Engineer: What surface does this nanobody cover on its target, a bacterial oxidoreductase?

Target sequence: MAPAAVRRRLTWQRAEVVQVARESARASRLTLAPPDWPGHVPGQHLDVRLTAEDGYAAQRSYSIASPPRPGHVELVVERLPDGEVSPYLTEVLVPGDLLELRGPIGGYFVQPDGGAPVQLIAGGSGVVPFLSMLGHHRAGDGDVRLLYSARTDVDLIGRAELARADGAVHVTLTRGAPAGWSGLTGRVDTAMLAAVTVPPARDPRVLVCGPTGFVEAVARELVTLGHPPGQIRTERFGATGGQ

Starting nanobody: QVQLVESGGGLVQAGGSLRLSCAASGRTSDIMVMGWYRQAPGKQRELVAAIVRFGKPSYGDFVKGRFTISRGNAKNTVYLQMNSLSVEDTAVYYCAAGKKYGKYKRRFFEEDVDYWGQGTQVTVSS

Predicted complex (target, then binder):
């Protein structure tokens, strides 16, 4: 279904909550069944609105975790203690509830068929739009790689998706690793980027998603490595992520 | 450390109304639920009402529509409007706050209360 030449007005709809499951130590996966979902492309997000009985409302954007498919969308929501929306979604919401959402919105994380390589770089819950991309990726599409930075192994999001993308994924843990950890440790820096990401000579499209500080640092380091700024696209939680 | 400060208690005639308020201060970022418990002399402490932001309020069975919990304009303030009071409502009313909420039962269990106020006396005269 194409989002085509007809402009869609974003309208709120009430989606049934089908499942709420623990995804990580601090995150829940929500499976939602919006009655009138037009479909999405990987990298898009949606808005969630919560309205109290007195009319007070709070709204946050969440990247869509699921690949495009009919009928259901999945979100992965990290609980933020100071947030208004994320604590409700993770600690109060149960299957059978209705949740107001609107979307799909934004997002242009393009996976060219058989085209140039794509490098994905995620900090924390910034991995969520990349789960949608990895789940949509097919044999014969261009090379797609992921570098995913998380604090600890119990904070990892998308373990099933990451396992299916075996060989294309590098994970680094910044606050210690368990015994037997075979991945990377430490913060994403220029040396790590040079060692494990698609080099600038291959002219990849580079997508960076995570907290503002992570995104800014990684983008700067990618330019230092020789990636053209026009090939680097960023998404920040300070502007669009859940709180 | 969270501190809960109640106000609004007092003496009221049967059939009358009172409005209790509770303000939370300190490290309130982890508070998921606020509510009210009460304890009459010689009785166990019992849930009166609880509210999460954006969730529907919950009430003890004895409330029977007479009481309404609401949130104030201030992020960490709750009110309890008590109408049609009877002598059986005479008790010390405690503000309660917690980091956990029994979401499948939609209930603020006493074992999940992390913070208690000092309590405010409500006395209903016949």
């Amino acid at each position: 279904m194409a989002p085509a030449a007809v402009r869609r007005r974003l309208t709120w709809q009430r989606a049934e909550v089908v499942q709420v499951a623990r995804e990580s130590a601090r995150a829940s996966r929500l499976t939602l069944a919006p009655p009138d979902w037009p479909g999405h492309v990987p990298g898009q997000h949606l808005d969630v609105r919560l309205t109290a009985e007195d009319g007070y409302a709070a709204q946050r954007s969440y990247s869509i975790a699921s690949p495009p498919r009919p009928g259901h969308v999945e979100l992965v929501v990290e609980r933020l203690p100071d947030g208004e929306v994320s604590p409700y979604l993770t600690e109060v919401l149960v299957p059978g509830d209705l949740l107001e959402l609107r979307g799909p919105i934004g997002g242009y994380f393009v996976q060219p068929d058989g085209g140039a390589p794509v490098q994905l770089i995620a900090g924390g819950s910034g991995v969520v739009p990349f789960l949608s991309m990895l789940g949509h990726h097919r044999a014969g599409d261009g090379d797609v790689r992921l570098l995913y930075s998380a604090r600890t192994d119990v904070d990892l999001i998308g373990r099933a998706e990451l396992a299916r993308a075996d060989g294309a994924v590098h994970v680094t843990l910044t606050r210690g690793a368990p015994a037997g950890w075979s991945g990377l440790t430490g913060r994403v820096d220029t040396a790590m980027l040079a060692a494990v990401t698609v080099p600038p000579a291959r002219d990849p499209r580079v997508l960076v998603c995570g907290p503002t500080g992570f995104v800014e640092a990684v983008a700067r380091e990618l330019v230092t490595l020789g990636h053209p700024p026009g090939q680097i696209r960023t998404e920040r939680f300070g502007a669009t992520g859940g709180q | 450390q969270v501190q809960l400060v109640e106000s609004g208690g007092g003496l009221v005639q049967a059939g009358g109304s009172l409005r209790l308020s509770c303000a939370a201060s300190g490290r309130t970022s982890d508070i998921m639920v606020m509510g009210w418990y009460r304890q009459a002399p010689g009785k166990q402490r019992e849930l009166v009402a609880a509210i999460v932001r954006f969730g529907k309020p919950s009430y003890g069975d004895f409330v029977k529509g007479r009481f309404t919990i609401s949130r104030g304009n201030a992020k960490n303030t709750v009110y309890l409007q008590m109408n049609s009071l009877s002598v059986e409502d005479t008790a010390v009313y405690y503000c309660a706050a917690g980091k956990k909420y029994g979401k499948y039962k939609r209930r603020f269990f006493e074992e999940d209360v992390d913070y208690w106020g000092q309590g405010t006396q409500v006395t209903v005269s016949s």

Analyst: It covers a short helical stretch from Pro87 to Val92, neighbouring strands bearing Leu50, Tyr56 and Asp97, and loops around Pro81 and Val94. Every structure and binding outcome discussed here is computed rather than measured. Mutations are always in the nanobody, numbered sequentially along its chain, and the residues they contact are the target's.

Engineer: What happens with Met32Leu and Gly55Met?

Analyst: Met32 in CDR1 rests against the target's Pro87 and Glu91, while Gly55 in CDR2 grazes Tyr88. Predicted affinity increases, and this variant becomes the reference, the design that later trials build on and are compared with. Leu32 meets Glu91 and Val92, and Met55 reaches Tyr88 and Val92, although the binder's Tyr101 leaves Val92. Better coverage of this hydrophobic patch may explain the gain.

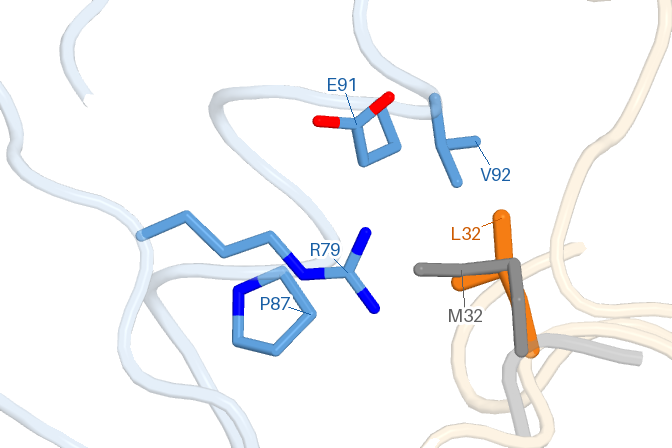
Met32Leu is shown with the old side chain gray, the new one orange, and target Arg79, Pro87, Glu91 and Val92 blue. In every panel, a dashed line is a polar contact in that particular model; the description keeps to bonds found in a majority of the models.

Engineer: And Ser29Ala with Gly102Asn?

Analyst: Ser29 in CDR1 hydrogen-bonds to the target's Asp82, and Gly102 in CDR3 has no lasting partner. Computed binding goes up, so both mutations are kept. Ala29 lies against Pro81, while Asn102 also lacks a steady contact. A methyl group plausibly suits the proline ring, though either mutation could be responsible.

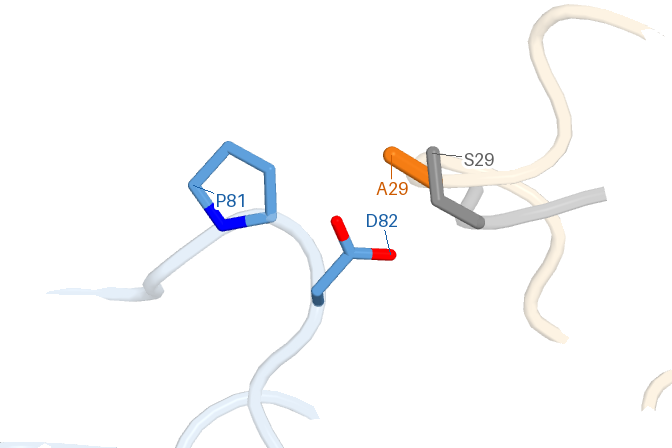
Ser29Ala appears beside target Pro81 and Asp82.

Engineer: What about Arg53Pro and Tyr104Asp?

Analyst: Arg53 in CDR2 only skims the target's Tyr56 and Tyr88, and Tyr104 in CDR3 leans on Val94. Predicted binding is essentially unchanged, and the reference stays. Pro53 brushes Tyr88 and Asp104 brushes Val94. New hydrogen bonds, from the binder's Lys75 and Lys99 to the target's Asp82 and Arg79 respectively, may offset the lost packing.

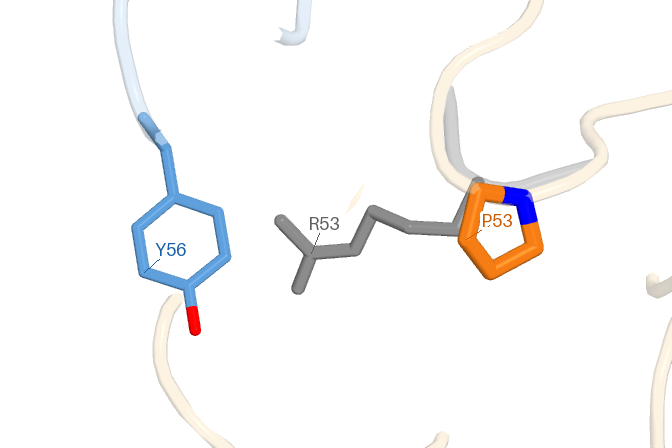
Arg53Pro is drawn with target Tyr56.

Engineer: How do Ala29Trp and Tyr104Leu fare?

Analyst: Ala29 sits on the target's Pro81, and Tyr104 on Val94. The variant scores far below the reference. Trp29 contacts both Pro81 and Asp82, but Leu104 loses hold of the target. The indole may be too bulky beside this loop, though its effect cannot be separated from the leucine's.

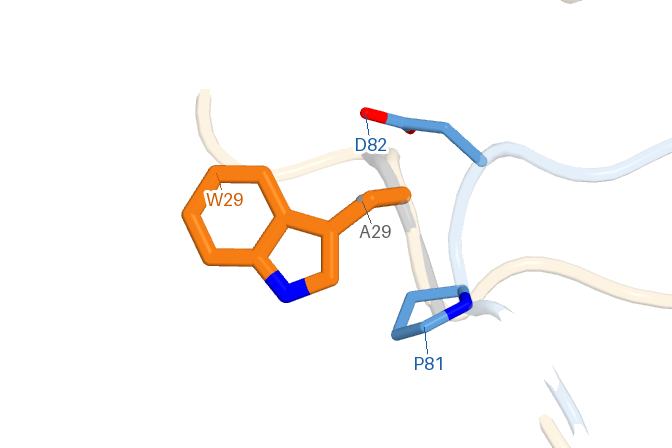
Ala29Trp is shown near target Pro81 and Asp82.

Engineer: What comes of Arg53Trp with Pro57Met?

Analyst: Both CDR2 residues touch the target lightly, Arg53 at Tyr56 and Tyr88, and Pro57 at Glu53. Predicted affinity decreases sharply. The nanobody cannot be placed reliably, so contacts offer no explanation. Adding a large ring while removing a rigid proline might disturb the loop's shape.

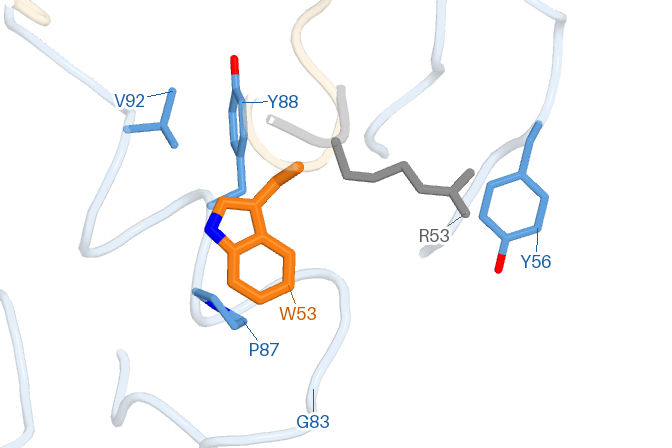
Arg53Trp appears with target Tyr56, Gly83, Pro87, Tyr88 and Val92.

Engineer: And the neighbouring pair Ala29Tyr and Asp30Phe?

Analyst: Ala29 contacts the target's Pro81, and the backbone of Asp30 hydrogen-bonds to Arg79. Predicted binding is reduced. Phe30 settles on Pro81 without that bond, Tyr29 only grazes Pro81 and Asp82, and the binder's Leu32 comes off Glu91. Two aromatic rings may keep CDR1 from seating closely.

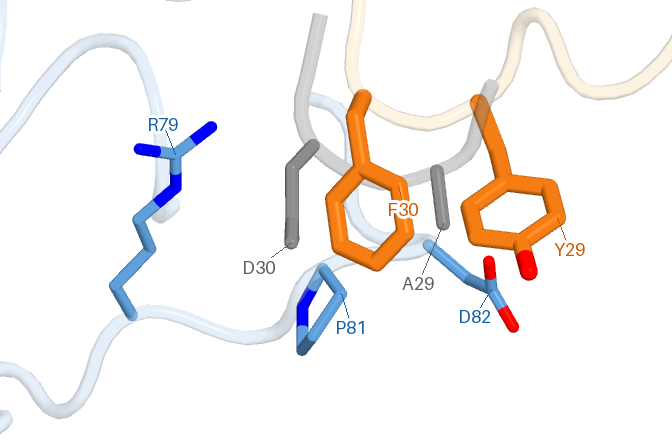
Ala29Tyr and Asp30Phe are drawn with target Arg79, Pro81 and Asp82.

Engineer: What do Phe54Leu and Arg106Lys do?

Analyst: Phe54 in CDR2 nestles among the target's Leu50, Thr51, Ala52, Tyr56, Ala58, Glu84 and Tyr88, while Arg106 in CDR3 forms a salt bridge with Asp97. Computed binding goes down steeply. Leu54 retains only Leu50, Tyr56 and Glu84, and Lys106 gives up the bridge for a glancing touch on Val94. Both mutations look conservative, but leucine probably underfills the pocket, and lysine lacks arginine's reach and forked hydrogen-bonding tip.

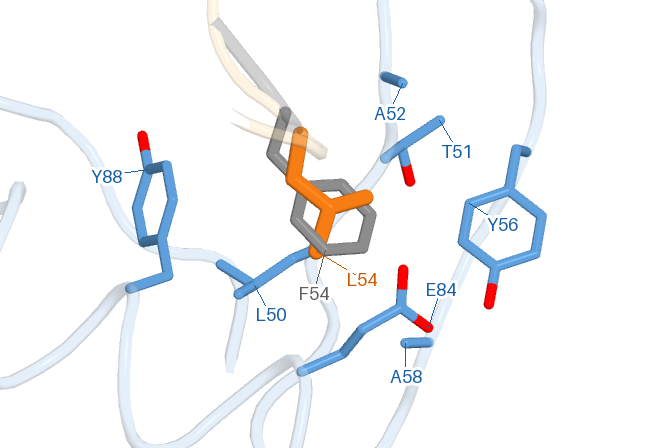
Phe54Leu is shown among target Leu50, Thr51, Ala52, Tyr56, Ala58, Glu84 and Tyr88.

Engineer: What about Pro57Met, Tyr104Phe and Arg106Tyr together?

Analyst: Pro57 skims the target's Glu53, Tyr104 covers Val94, and Arg106 pairs with Asp97. This trial scores far below the reference. No dependable pose emerges. Tyrosine cannot replace the positive charge facing Asp97, which is one possible cause among the three mutations.

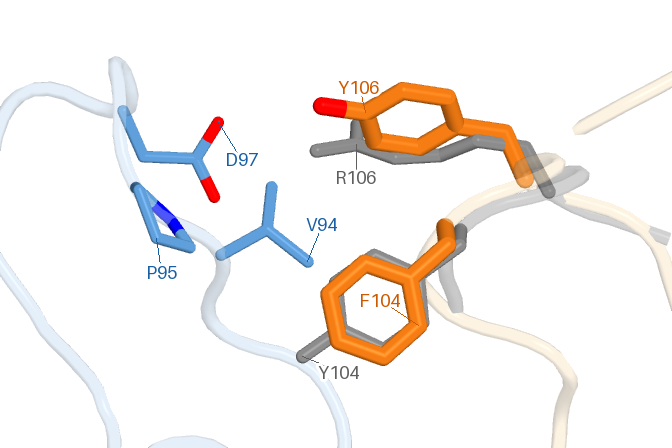
Arg106Tyr and Tyr104Phe appear beside target Val94, Pro95 and Asp97.

Engineer: And Ala29Phe with Phe54Asn?

Analyst: Ala29 touches the target's Pro81, and Phe54 fills the pocket by Tyr56 and Tyr88. Predicted binding is greatly reduced. The nanobody's placement is uncertain, but a small polar amide seems a poor substitute for a ring in largely hydrophobic surroundings. Bulk at position 29 may add to the cost.

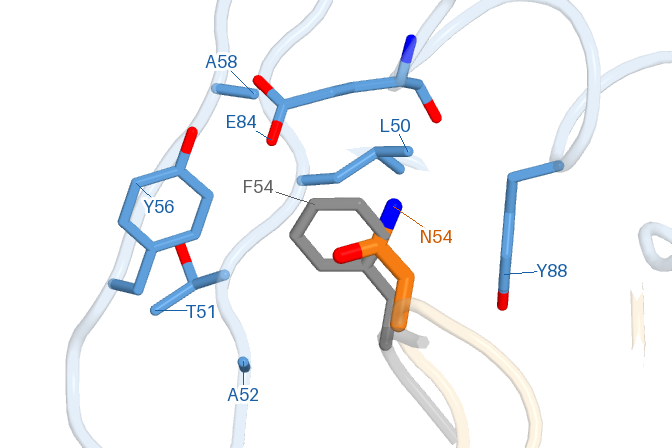
Phe54Asn, laid onto the reference pose, is drawn with target residues including Leu50, Tyr56 and Tyr88.

Engineer: How does the trial of Asp30Gln and Phe54Arg turn out?

Analyst: Asp30 has its backbone bond to the target's Arg79, and Phe54 occupies the pocket. There is a large decrease in predicted affinity. The nanobody shifts, and Gln30 scarcely reaches Arg79. The binder's Arg54 meets Tyr56 and forms a salt bridge with the target's Asp54, which apparently cannot repay the lost aromatic packing.

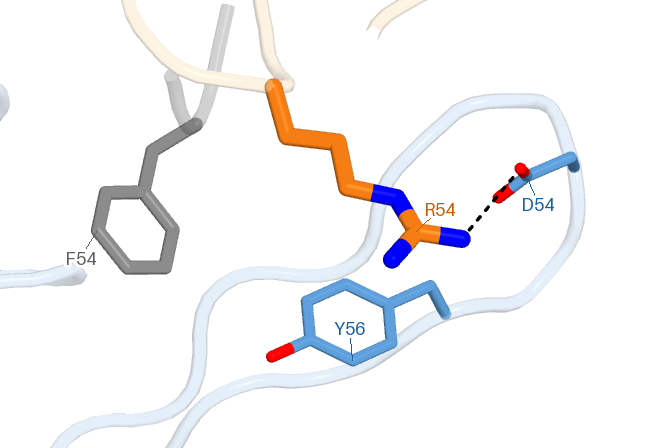
Phe54Arg is shown with target Asp54 and Tyr56, the reference laid onto the variant's pose.

Engineer: And Asp30Met with Phe54Gly?

Analyst: The starting contacts are the same, the bond to the target's Arg79 and the filled pocket. Computed binding again goes far down. The nanobody moves, Met30 finds no stable partner, and Gly54 merely brushes Ala52. Every replacement of Phe54 accompanies a large drop, which suggests the ring matters, although each comes with another mutation.

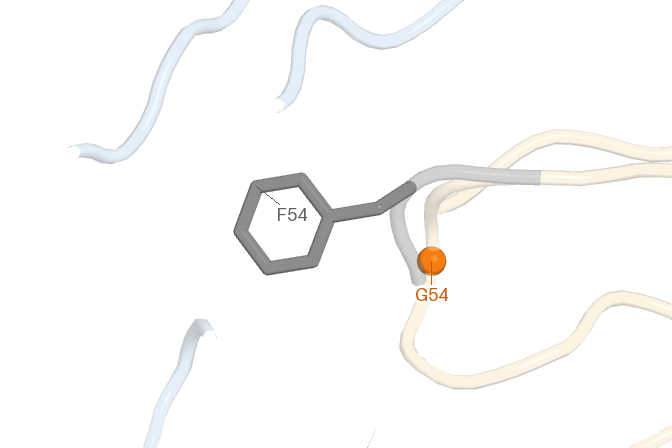
Phe54Gly is shown with the reference laid onto the variant's pose.

Engineer: What follows from Asn102Gly, Lys103Arg and Tyr104Ala?

Analyst: In CDR3, Asn102 has no steady contact, Lys103 lies along the target's Val92 and Val94 and bonds to the Leu93 backbone, and Tyr104 rests on Val94. The variant scores below the reference. Arg103 bonds to the backbones of Thr90 and Glu91 and keeps both valines, but neither Gly102 nor Ala104 engages the target. Losing the tyrosine may hurt, though the trial with Asp104 shows no net cost. Glycine might also loosen the loop.

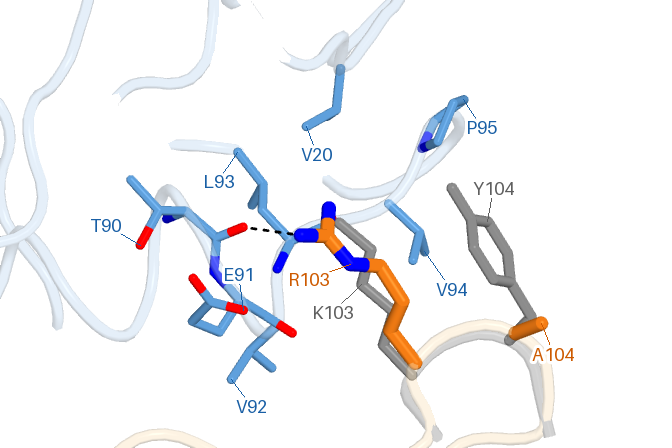
Lys103Arg and Tyr104Ala appear with target Val20 and Thr90 through Pro95.

Engineer: What about Ala29Val and Arg106Tyr?

Analyst: Ala29 adjoins the target's Pro81, and Arg106 bridges to Asp97. Predicted affinity decreases greatly. The model gives no trustworthy arrangement to inspect. Loss of the salt bridge is a likely factor, since each variant lacking Arg106 falls far, but branched valine could also crowd the target loop.

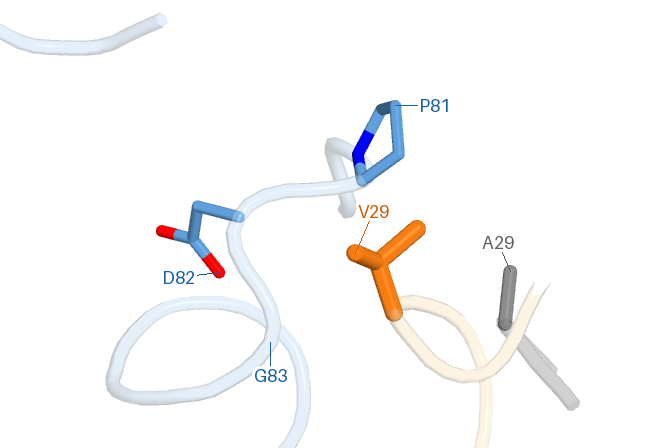
Ala29Val is drawn beside target Pro81, Asp82 and Gly83.

Engineer: And Ala29Met with Tyr104Leu?

Analyst: Ala29 and Tyr104 rest on the target's Pro81 and Val94 respectively. Predicted binding is much reduced. Met29 and Leu104 each keep only a faint touch on those partners. Both are hydrophobic, so shape seems to count for more than greasiness at one or both sites.

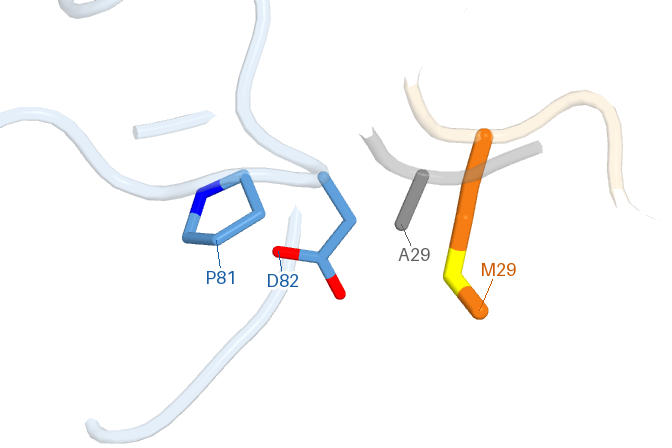
Ala29Met appears near target Pro81 and Asp82.

Engineer: How do Leu32Val and Lys103Gln compare?

Analyst: Leu32 contacts the target's Glu91 and Val92, while Lys103 spans Val92 and Val94 and bonds to the Leu93 backbone. They score far below the reference. The pose is too uncertain to read. Both new side chains are shorter, and glutamine removes a positive charge that may suit the backbone carbonyls at the helix end.

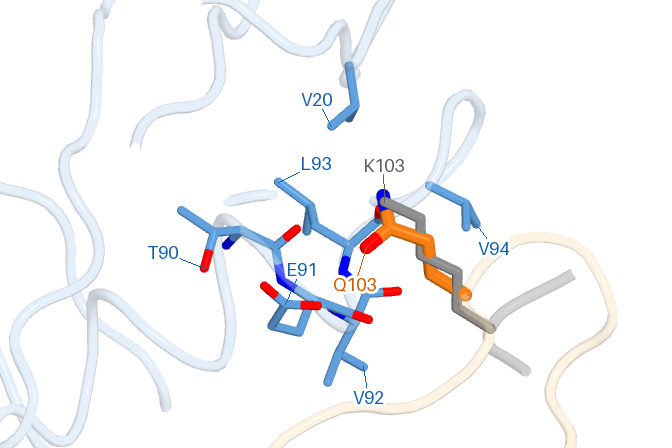
Lys103Gln is shown with target Val20 and Thr90 through Val94.

Engineer: What happens with Arg53His and Lys99Asn?

Analyst: Arg53 grazes the target's Tyr56 and Tyr88, and Lys99 in CDR3 just reaches Arg79. Predicted binding is improved, making this the reference. His53 lies against Tyr56 and Asn99 hydrogen-bonds to Arg79, while the binder's Leu32, Val52 and Lys103 gain contacts along the helix. Closer packing may help, as may removing a positive charge near Arg79.

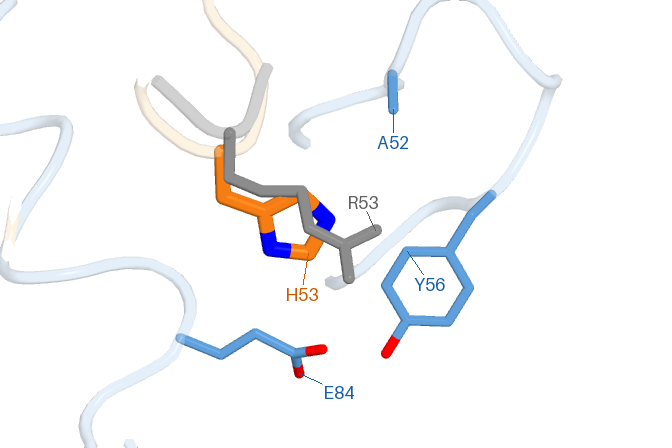
Arg53His is drawn with target Ala52, Tyr56 and Glu84.

Engineer: And Met55Ala, Asn99Leu and Lys103Arg?

Analyst: Met55 touches the target's Val92, and Asn99 bonds to Arg79. Lys103 runs over Glu91, Val92 and Val94 and bonds to the Leu93 backbone. Computed binding goes up, and all three mutations are kept. Arg103 retains those contacts and adds a bond to the Thr90 backbone, whereas Ala55 only skims Tyr88 and Val92, and Leu99 grazes Arg79. Arginine may cap the helix end better, but it also appears in a lower-scoring variant with Gly102 and Ala104, so the credit remains shared.

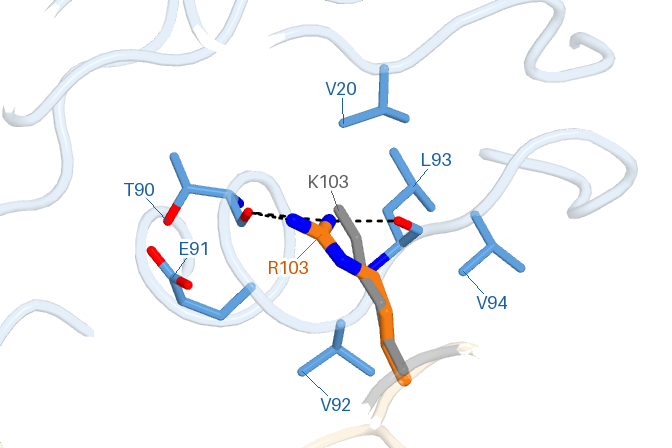
Lys103Arg appears with target Val20 and Thr90 through Val94.

Engineer: Which design ranks highest overall?

Analyst: That last variant, whose predicted affinity is far above the start's. It carries Ser29Ala, Met32Leu, Arg53His, Gly55Ala, Lys99Leu, Gly102Asn and Lys103Arg, and its interface is modelled with confidence.

Its sequence is: QVQLVESGGGLVQAGGSLRLSCAASGRTADILVMGWYRQAPGKQRELVAAIVHFAKPSYGDFVKGRFTISRGNAKNTVYLQMNSLSVEDTAVYYCAAGLKYNRYKRRFFEEDVDYWGQGTQVTVSS

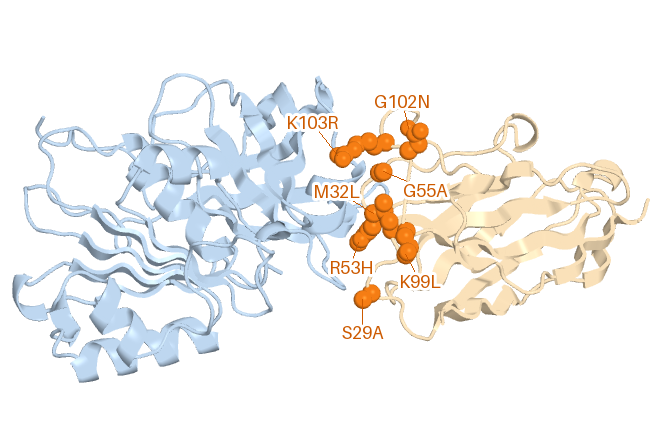
The whole complex shows the target pale blue and the nanobody pale orange, with side chains that differ from the start as orange spheres.

Engineer: So what does this target want from a binder?

Analyst: The predictions favor three anchors, all inferred from combined mutations. Phenylalanine at binder position 54 fills the pocket lined by the target's Leu50, Tyr56 and Tyr88. A long, positive side chain at 103, arginine in the best design, bonds to the target backbone at Thr90 and Leu93. Arginine at 106 pairs with the target's Asp97.

Around these, they favor the binder's small Ala29 against Pro81, Leu32 against Glu91, His53 against Tyr56, and Tyr101 and Tyr104 over Val92 and Val94. The binder's Asp30 backbone and framework Lys75 add polar links to the target's Arg79 and Asp82.

They disfavor larger residues at binder position 29, shrinking or charging the side chain at 54, removing the charge at 103, and replacing Arg106, even with lysine. A new contact elsewhere is not expected to make up for a lost anchor.